The target is a transcriptional regulator of the MarR family, a group of DNA-binding proteins widespread in bacteria.

Target sequence: MTDTLRKYTREKIQQKDFDCAKEYTLSMFSGKYKIVIIYHLFHDGTMRFNAIQRLLDDATHKMLAQQLKELAADGLVTRREEMTNNRKAVYYSLTPTGASLMPIIEAMFSWGTNRLDALQLENNFKLQ

The site is mostly helical, drawing on stretches near both ends of the chain, helices between them and a few loop residues. The binder is a 63-residue minibinder made of two helices joined by a loop.

Starting binder: MSVEEEILREFEEGERIMEELLEENPGYSPSIRRKAFKLFLDFLAYVLTKILAALERERRRRQ

This is the structural model for those sequences.
Amino acid sequence: MTDTLRKYTREKIQQKDFDCAKEYTLSMFSGKYKIVIIYHLFHDGTMRFNAIQRLLDDATHKMLAQQLKELAADGLVTRREEMTNNRKAVYYSLTPTGASLMPIIEAMFSWGTNRLDALQLENNFKLQ
Amino acid sequence: MSVEEEILREFEEGERIMEELLEENPGYSPSIRRKAFKLFLDFLAYVLTKILAALERERRRRQ
């Protein structure tokens, strides 16, 4: 699986087609959304759909629903509906399986933010 | 160093870190290990996409 992603990425870079890179960027945002969702469900507990959506600046309702559906299909989150004062509310919680991934999730998040911070220091947007 | 070489280096470092994480968590079932690996690959793709975007911004600023 790792070799497959490496080969795929290399082929796209070698094509020198950055319009394809934009399409890959859109399809690859699911990795960010899922990690952020799992992280916050672990630390903040059960959350409503709208609360999760506010954490994801660029996520549409449809994109978030798809990510949560995939996480539920993988057994990492559960979805629960409640009727309160004649209004439907949808809640999401981390499963025991999802919680068990937190040591890996935290390490991945730390590694990724450190790498992005290093590159941002080189590009220092504070220089305006 | 080329953009391809930088991306491959970051990918290899991510692979090494994932191997270490799996060794530190030997109690994961094969099913759980697959789920962790999928999440890692998706996250790695996100990090690499951010790096590519940063390199493209730098290239455009230089013209």
């Amino acid at each position: 699986m790792t070799d497959t992603l490496r080969k795929y990425t290399r082929e796209k870079i070698q094509q020198k087609d950055f319009d394809c890179a934009k399409e890959y960027t859109l399809s690859m945002f699911s990795g960010k959304y899922k990690i952020v969702i799992i992280y916050h469900l672990f630390h903040d507990g059960t959350m409503r759909f709208n609360a999760i959506q506010r954490l994801l600046d660029d996520a549409t309702h449809k994109m978030l629903a798809q990510q949560l559906k995939e996480l539920a299909a993988d057994g990492l989150v559960t979805r629960r509906e409640e009727m309160t004062n004649n209004r439907k509310a949808v809640y999401y919680s981390l499963t025991p399986t999802g919680a068990s991934l937190m040591p890996i999730i935290e390490a991945m998040f730390s590694w990724g933010t450190n790498r992005l911070d290093a590159l941002q220091l080189e590009n220092n947007f504070k220089l305006q | 160093m080329s953009v391809e070489e930088e991306i491959l280096r970051e990918f290899e470092e991510g692979e090494r870190i994932m191997e270490e994480l799996l060794e530190e968590n030997p109690g994961y079932s094969p099913s759980i290990r697959r789920k962790a690996f999928k999440l890692f690959l998706d996250f790695l793709a996100y990090v690499l996409t951010k790096i590519l975007a940063a390199l493209e911004r730098e290239r455009r600023r230089r013209q």

All structures and binding effects here are estimates from computation, which only experiments could confirm. Each variant makes one swap in the parent, the best binder so far, and is compared with it. The first parent is the starting design, which cannot be placed on the target with confidence.

Swapping binder Ala45 to Glu has a negative predicted effect. A small side chain in the second helix becomes longer and charged, but neither design has a reliable pose, so contacts cannot explain the result.

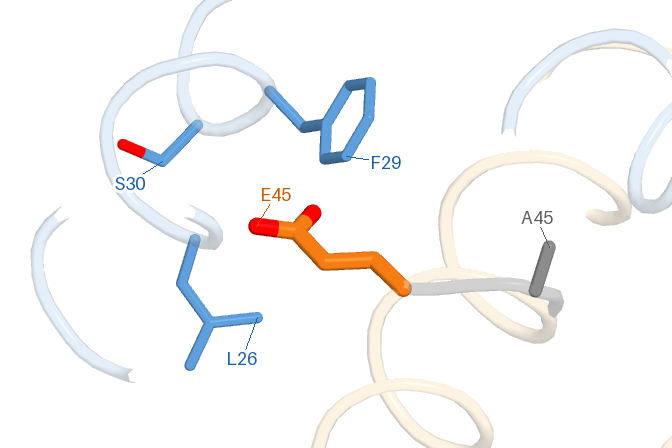
Ala45 to Glu, with the parent laid onto the variant's pose, shows the old side chain in gray, the new in orange and target Leu26, Phe29 and Ser30 in blue. Each close-up shows one of several predicted models, with close polar atoms joined by dashes; some don't hold up in repeat predictions, and the text doesn't count them.

For Val47 to Ile, the predicted effect is about neutral. The isoleucine, one carbon larger, rests against target Trp111, Gly112 and Leu116 from the second helix. The parent has no dependable contacts for comparison, and valine stays.

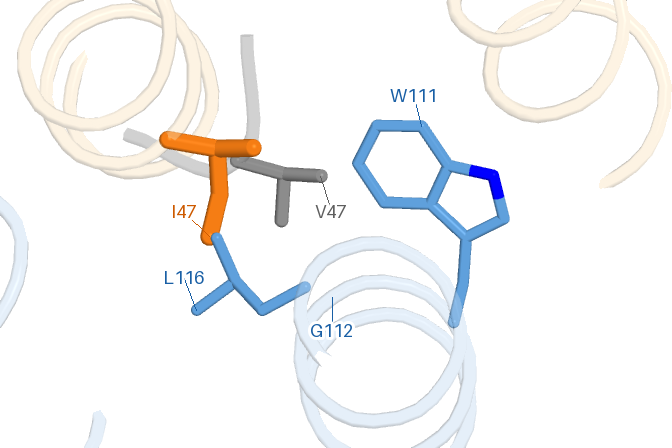
Val47 to Ile beside target Trp111, Gly112 and Leu116.

Phe40 to Val comes out negative in the prediction. This second-helix swap exchanges an aromatic ring for a small, branched side chain less suited to helices. Either change might matter, though both poses are uncertain.

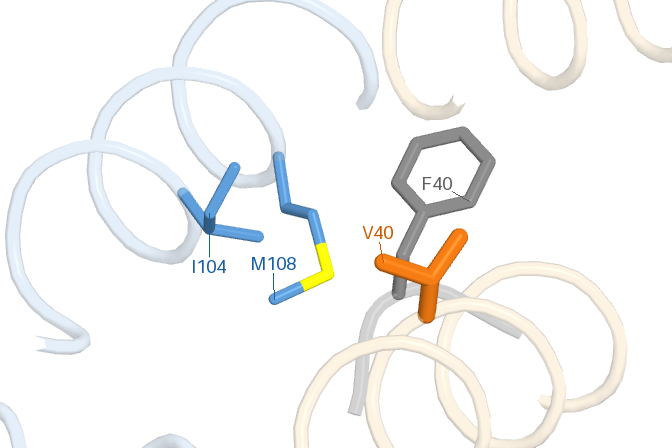
Phe40 to Val with target Ile104 and Met108.

In the first helix, Leu8 to Glu has a negative predicted effect. A carboxylate replaces hydrophobic surface, but without a settled pose the cost cannot be traced to a contact.

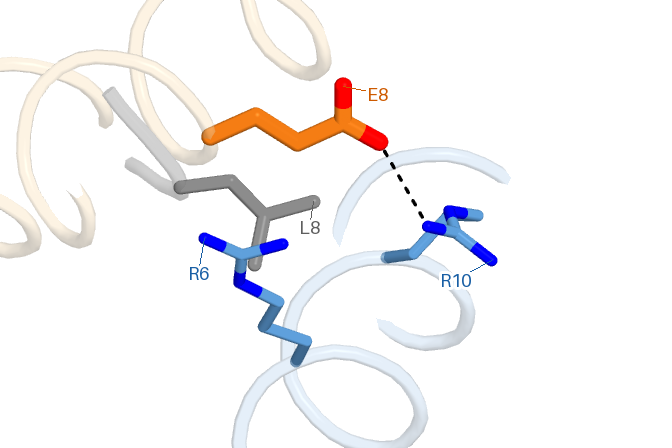
Leu8 to Glu near target Arg6 and Arg10, with the parent laid onto the variant's pose.

When Tyr28 in the binder's loop changes to Pro, the predicted effect is negative. Proline removes the ring and hydroxyl and restricts the backbone. The binder's placement remains unresolved.

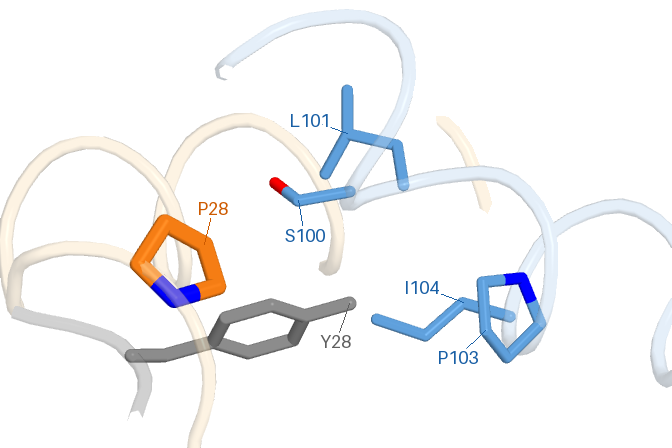
Tyr28 to Pro with target Ser100, Leu101, Pro103 and Ile104.

Tyr28 to Gln also gives a negative predicted effect, again without trustworthy contacts. Glutamine is flexible and can form hydrogen bonds, so the two swaps together suggest that the tyrosine ring itself is useful.

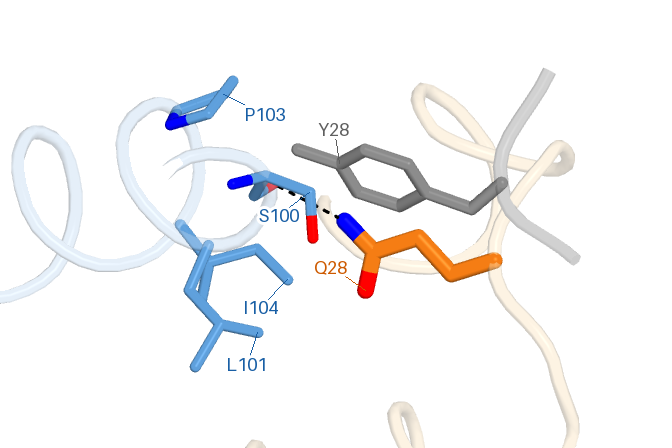
Tyr28 to Gln with target Ser100, Leu101, Pro103 and Ile104.

For Phe43 to Leu, in the second helix, the prediction is negative. Neither design is reliably positioned, but since leucine is also nonpolar, ring size or shape may count here.

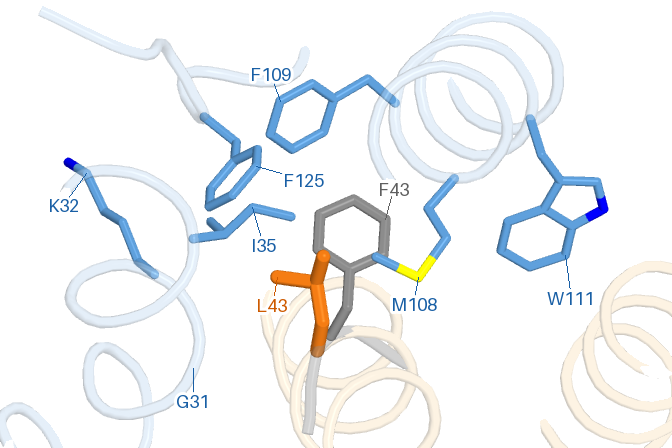
Phe43 to Leu among target Ile35, Met108, Trp111 and Phe125.

Asp42 to Glu has a positive predicted effect. Where the parent's placement is uncertain, the variant has a defined pose, with Glu42 on its second helix forming a salt bridge to target Lys34. The charge is unchanged, so the benefit plausibly comes from longer reach, perhaps helped by glutamate's greater preference for helices. This variant becomes the parent.

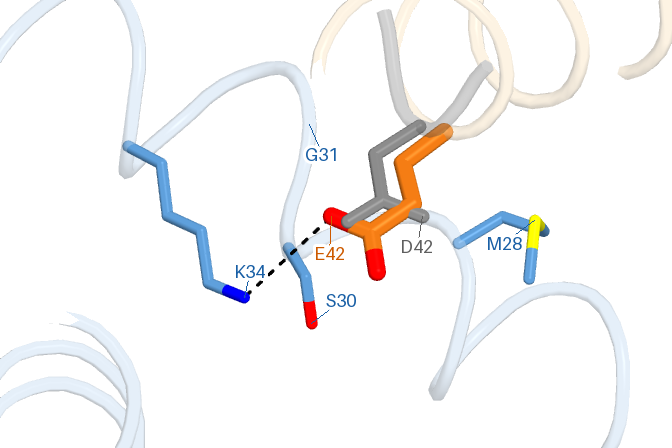
Asp42 to Glu with target Met28, Ser30, Gly31 and Lys34.

With Phe43 to Met, the predicted effect is strongly negative. In the parent, the ring nestles among target Ile35, Met108, Trp111, Gly112 and Phe125, whereas the variant has no dependable pose. A slender, flexible chain probably cannot fill this hydrophobic pocket as a flat ring does.

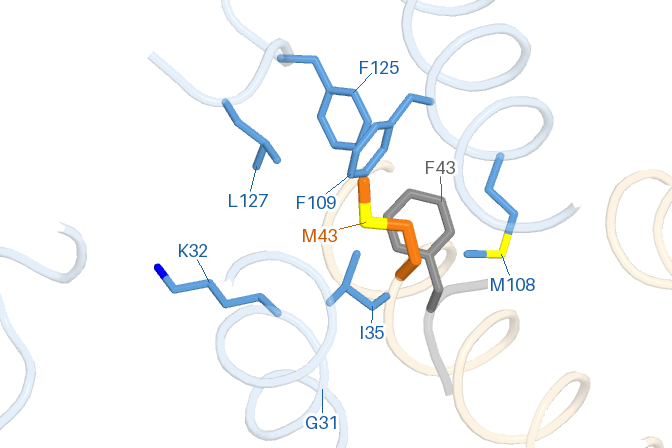
Phe43 to Met among target Ile35, Met108, Phe109 and Phe125.

Lys38 to His, in the second helix, yields a negative predicted effect. The lysine touches target Met1 and forms a salt bridge with target Asp74, despite lying near the target's positive Lys34. With histidine the pose becomes uncertain. Shorter and mostly uncharged, it is presumably a poor partner for the aspartate.

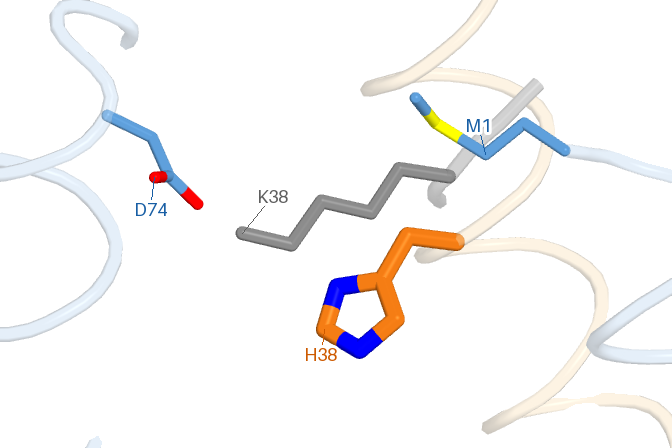
Lys38 to His beside target Met1 and Asp74.

For Ile17 to Trp, the predicted effect is strongly positive. From the first helix, isoleucine only grazes target Trp111, while tryptophan lies against target Ala107, Met108 and Trp111. The broad indole ring appears to cover nonpolar surface that the smaller residue cannot reach.

Other contacts adjust too. Binder Lys38, Phe40 and Glu42 gain packing against target Asp74, Trp111 and Lys34, respectively, and Lys38 no longer sits close to the like charge of target Lys34. Binder Glu4 and Leu52 lose touch with target Ile13. This variant, carrying both Trp17 and Glu42, becomes the parent.

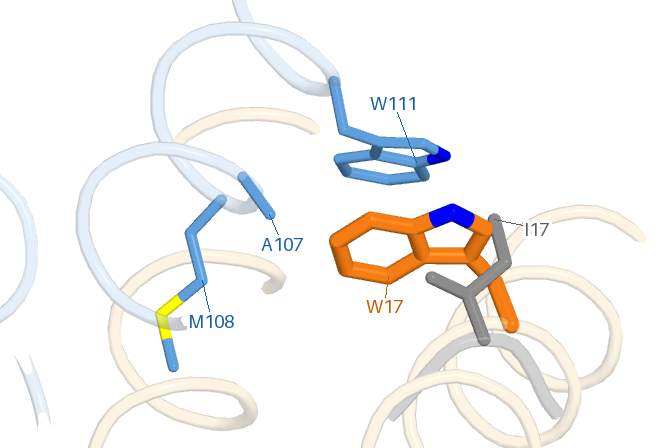
Ile17 to Trp with target Ala107, Met108 and Trp111.

Phe43 to Leu, now made in this parent, has a large negative predicted effect. Phenylalanine occupies the same pocket as before, and with leucine the binder can no longer be placed reliably. Both leucine variants and the methionine variant point to a need for the ring's bulk and shape.

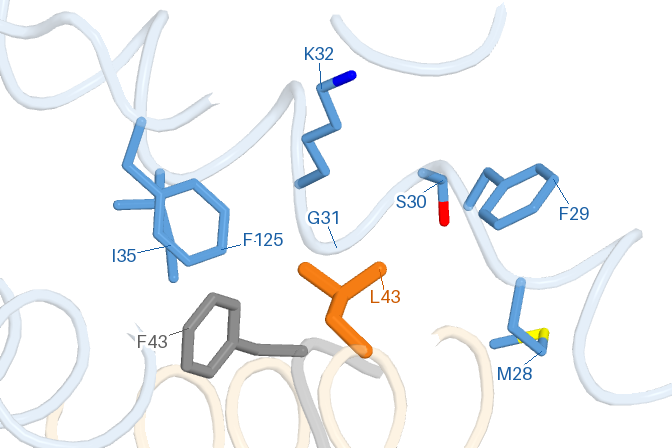
Phe43 to Leu, laid onto the parent's pose, near target Phe29, Lys32, Ile35 and Phe125.

In the binder's loop, Asn25 to Phe is strongly negative in the prediction. Asparagine has no consistent partner on the target, while phenylalanine reaches target Pro103 and Ile104. However, packing is lost between binder Lys38 and target Asp74, and between binder Lys50 and target Leu116. Accommodating the ring may disturb the fit elsewhere, so an added contact need not be a net gain.

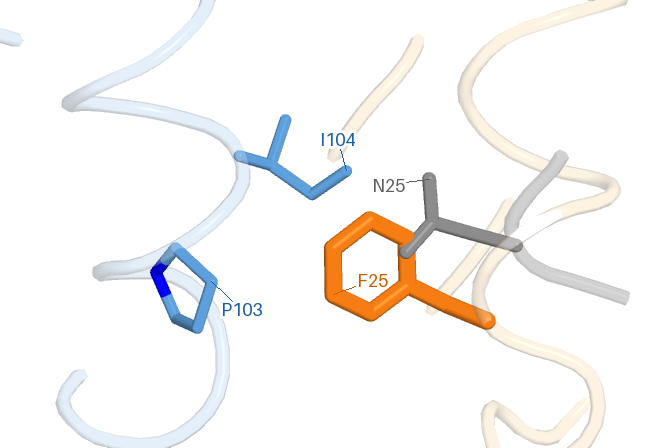
Asn25 to Phe beside target Pro103 and Ile104.

Repeating Ala45 to Glu in the current parent gives a strongly negative predicted effect. Alanine makes no persistent target contact, yet glutamate leaves the pose unresolved. Lost contacts at this position therefore offer no explanation, though both attempts fit the idea that a larger, charged group is hard to accommodate.

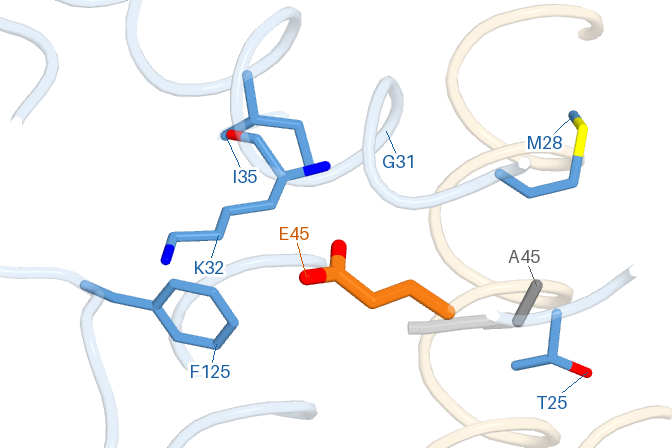
Ala45 to Glu, laid onto the parent's pose, near target Met28, Gly31, Lys32 and Ile35.

When Val47 changes to Glu, the predicted effect is large and negative. Valine leans on target Trp111, whereas glutamate meets target Leu116 in a shifted pose. Binder Phe43 loses target Trp111 and Phe125, and binder Lys38 gives up packing against target Asp74 while approaching target Lys34. A new salt bridge from binder Glu6 to target Lys126 and contact from binder Glu10 to target Leu119 do not compensate. Since isoleucine is tolerated in the starting design, the likely problem is charge on a hydrophobic patch.

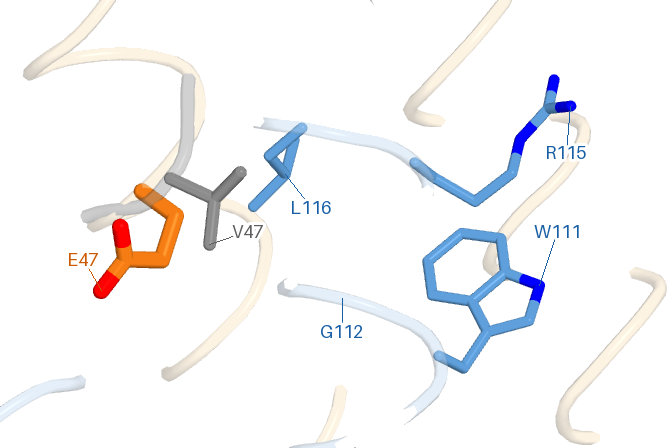
Val47 to Glu with target Trp111, Gly112, Arg115 and Leu116.

The charge reversal Glu42 to Lys has a strongly negative predicted effect. Glutamate packs against target Lys34 and pairs with its charge, although the target's acidic Glu70 is nearby. With lysine, no reliable pose emerges. Attraction to Lys34 probably turns into repulsion, outweighing any benefit from Glu70.

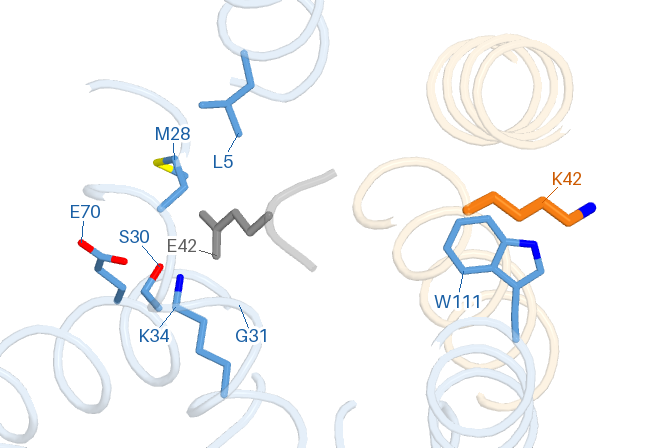
Glu42 to Lys, laid onto the parent's pose, near target Ser30, Gly31, Lys34 and Glu70.

For Lys38 to Asp, the predicted effect is negative. The packing and salt bridge with target Asp74 give way to a hydrogen bond with target Thr2, while binder Glu56 gains a salt bridge to target Lys22. As with histidine, losing the positive partner for Asp74 is the likely cost.

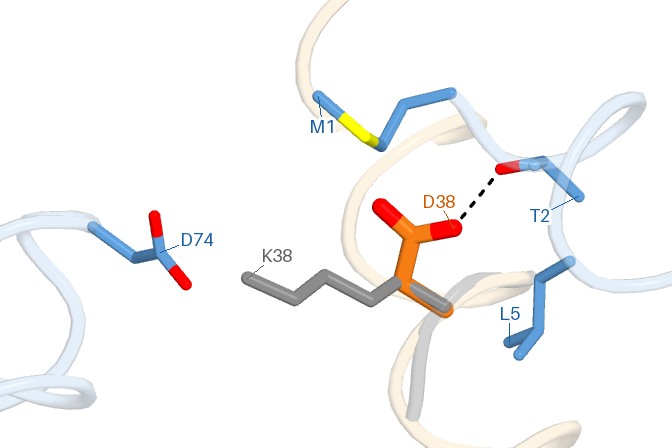
Lys38 to Asp with target Met1, Thr2, Leu5 and Asp74.

The best design overall carries two swaps, Asp42 to Glu and Ile17 to Trp. Their combined predicted effect relative to the start is strongly positive, and the interface is modelled with confidence.

Final binder: MSVEEEILREFEEGERWMEELLEENPGYSPSIRRKAFKLFLEFLAYVLTKILAALERERRRRQ

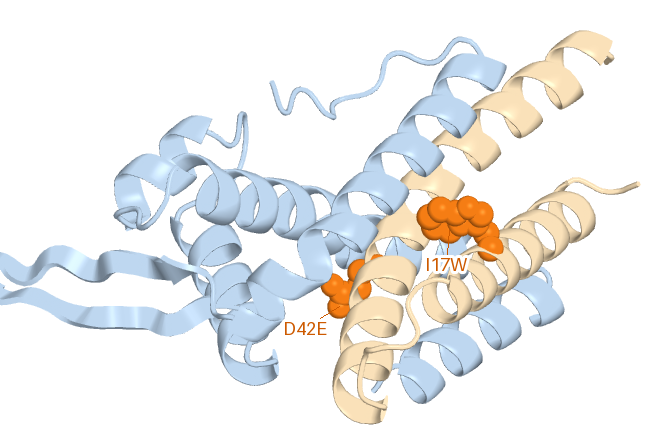
The whole final complex shows the target in pale blue and the binder in pale orange, with binder Trp17 and Glu42 as orange spheres.

Against this target, the predictions favor a hydrophobic center built around target Met108 and Trp111. Large aromatic side chains at binder Trp17, Phe40 and Phe43 touch both, and position 47 suits a nonpolar residue such as valine or isoleucine. Binder Tyr28 extends the interface, resting on target Ser100 and Ile104 and hydrogen bonding to the backbone of that serine, while binder Leu8 lies against target Arg10.

Beside this center, the predictions favor matched charges: glutamate at binder position 42 to reach target Lys34, and lysine at binder position 38 to pair with target Asp74. They disfavor reversing either charge, replacing the rings at binder positions 28, 40 and 43 with nonaromatic side chains, putting glutamate at 8, 45 or 47, and adding a bulky phenylalanine at loop position 25.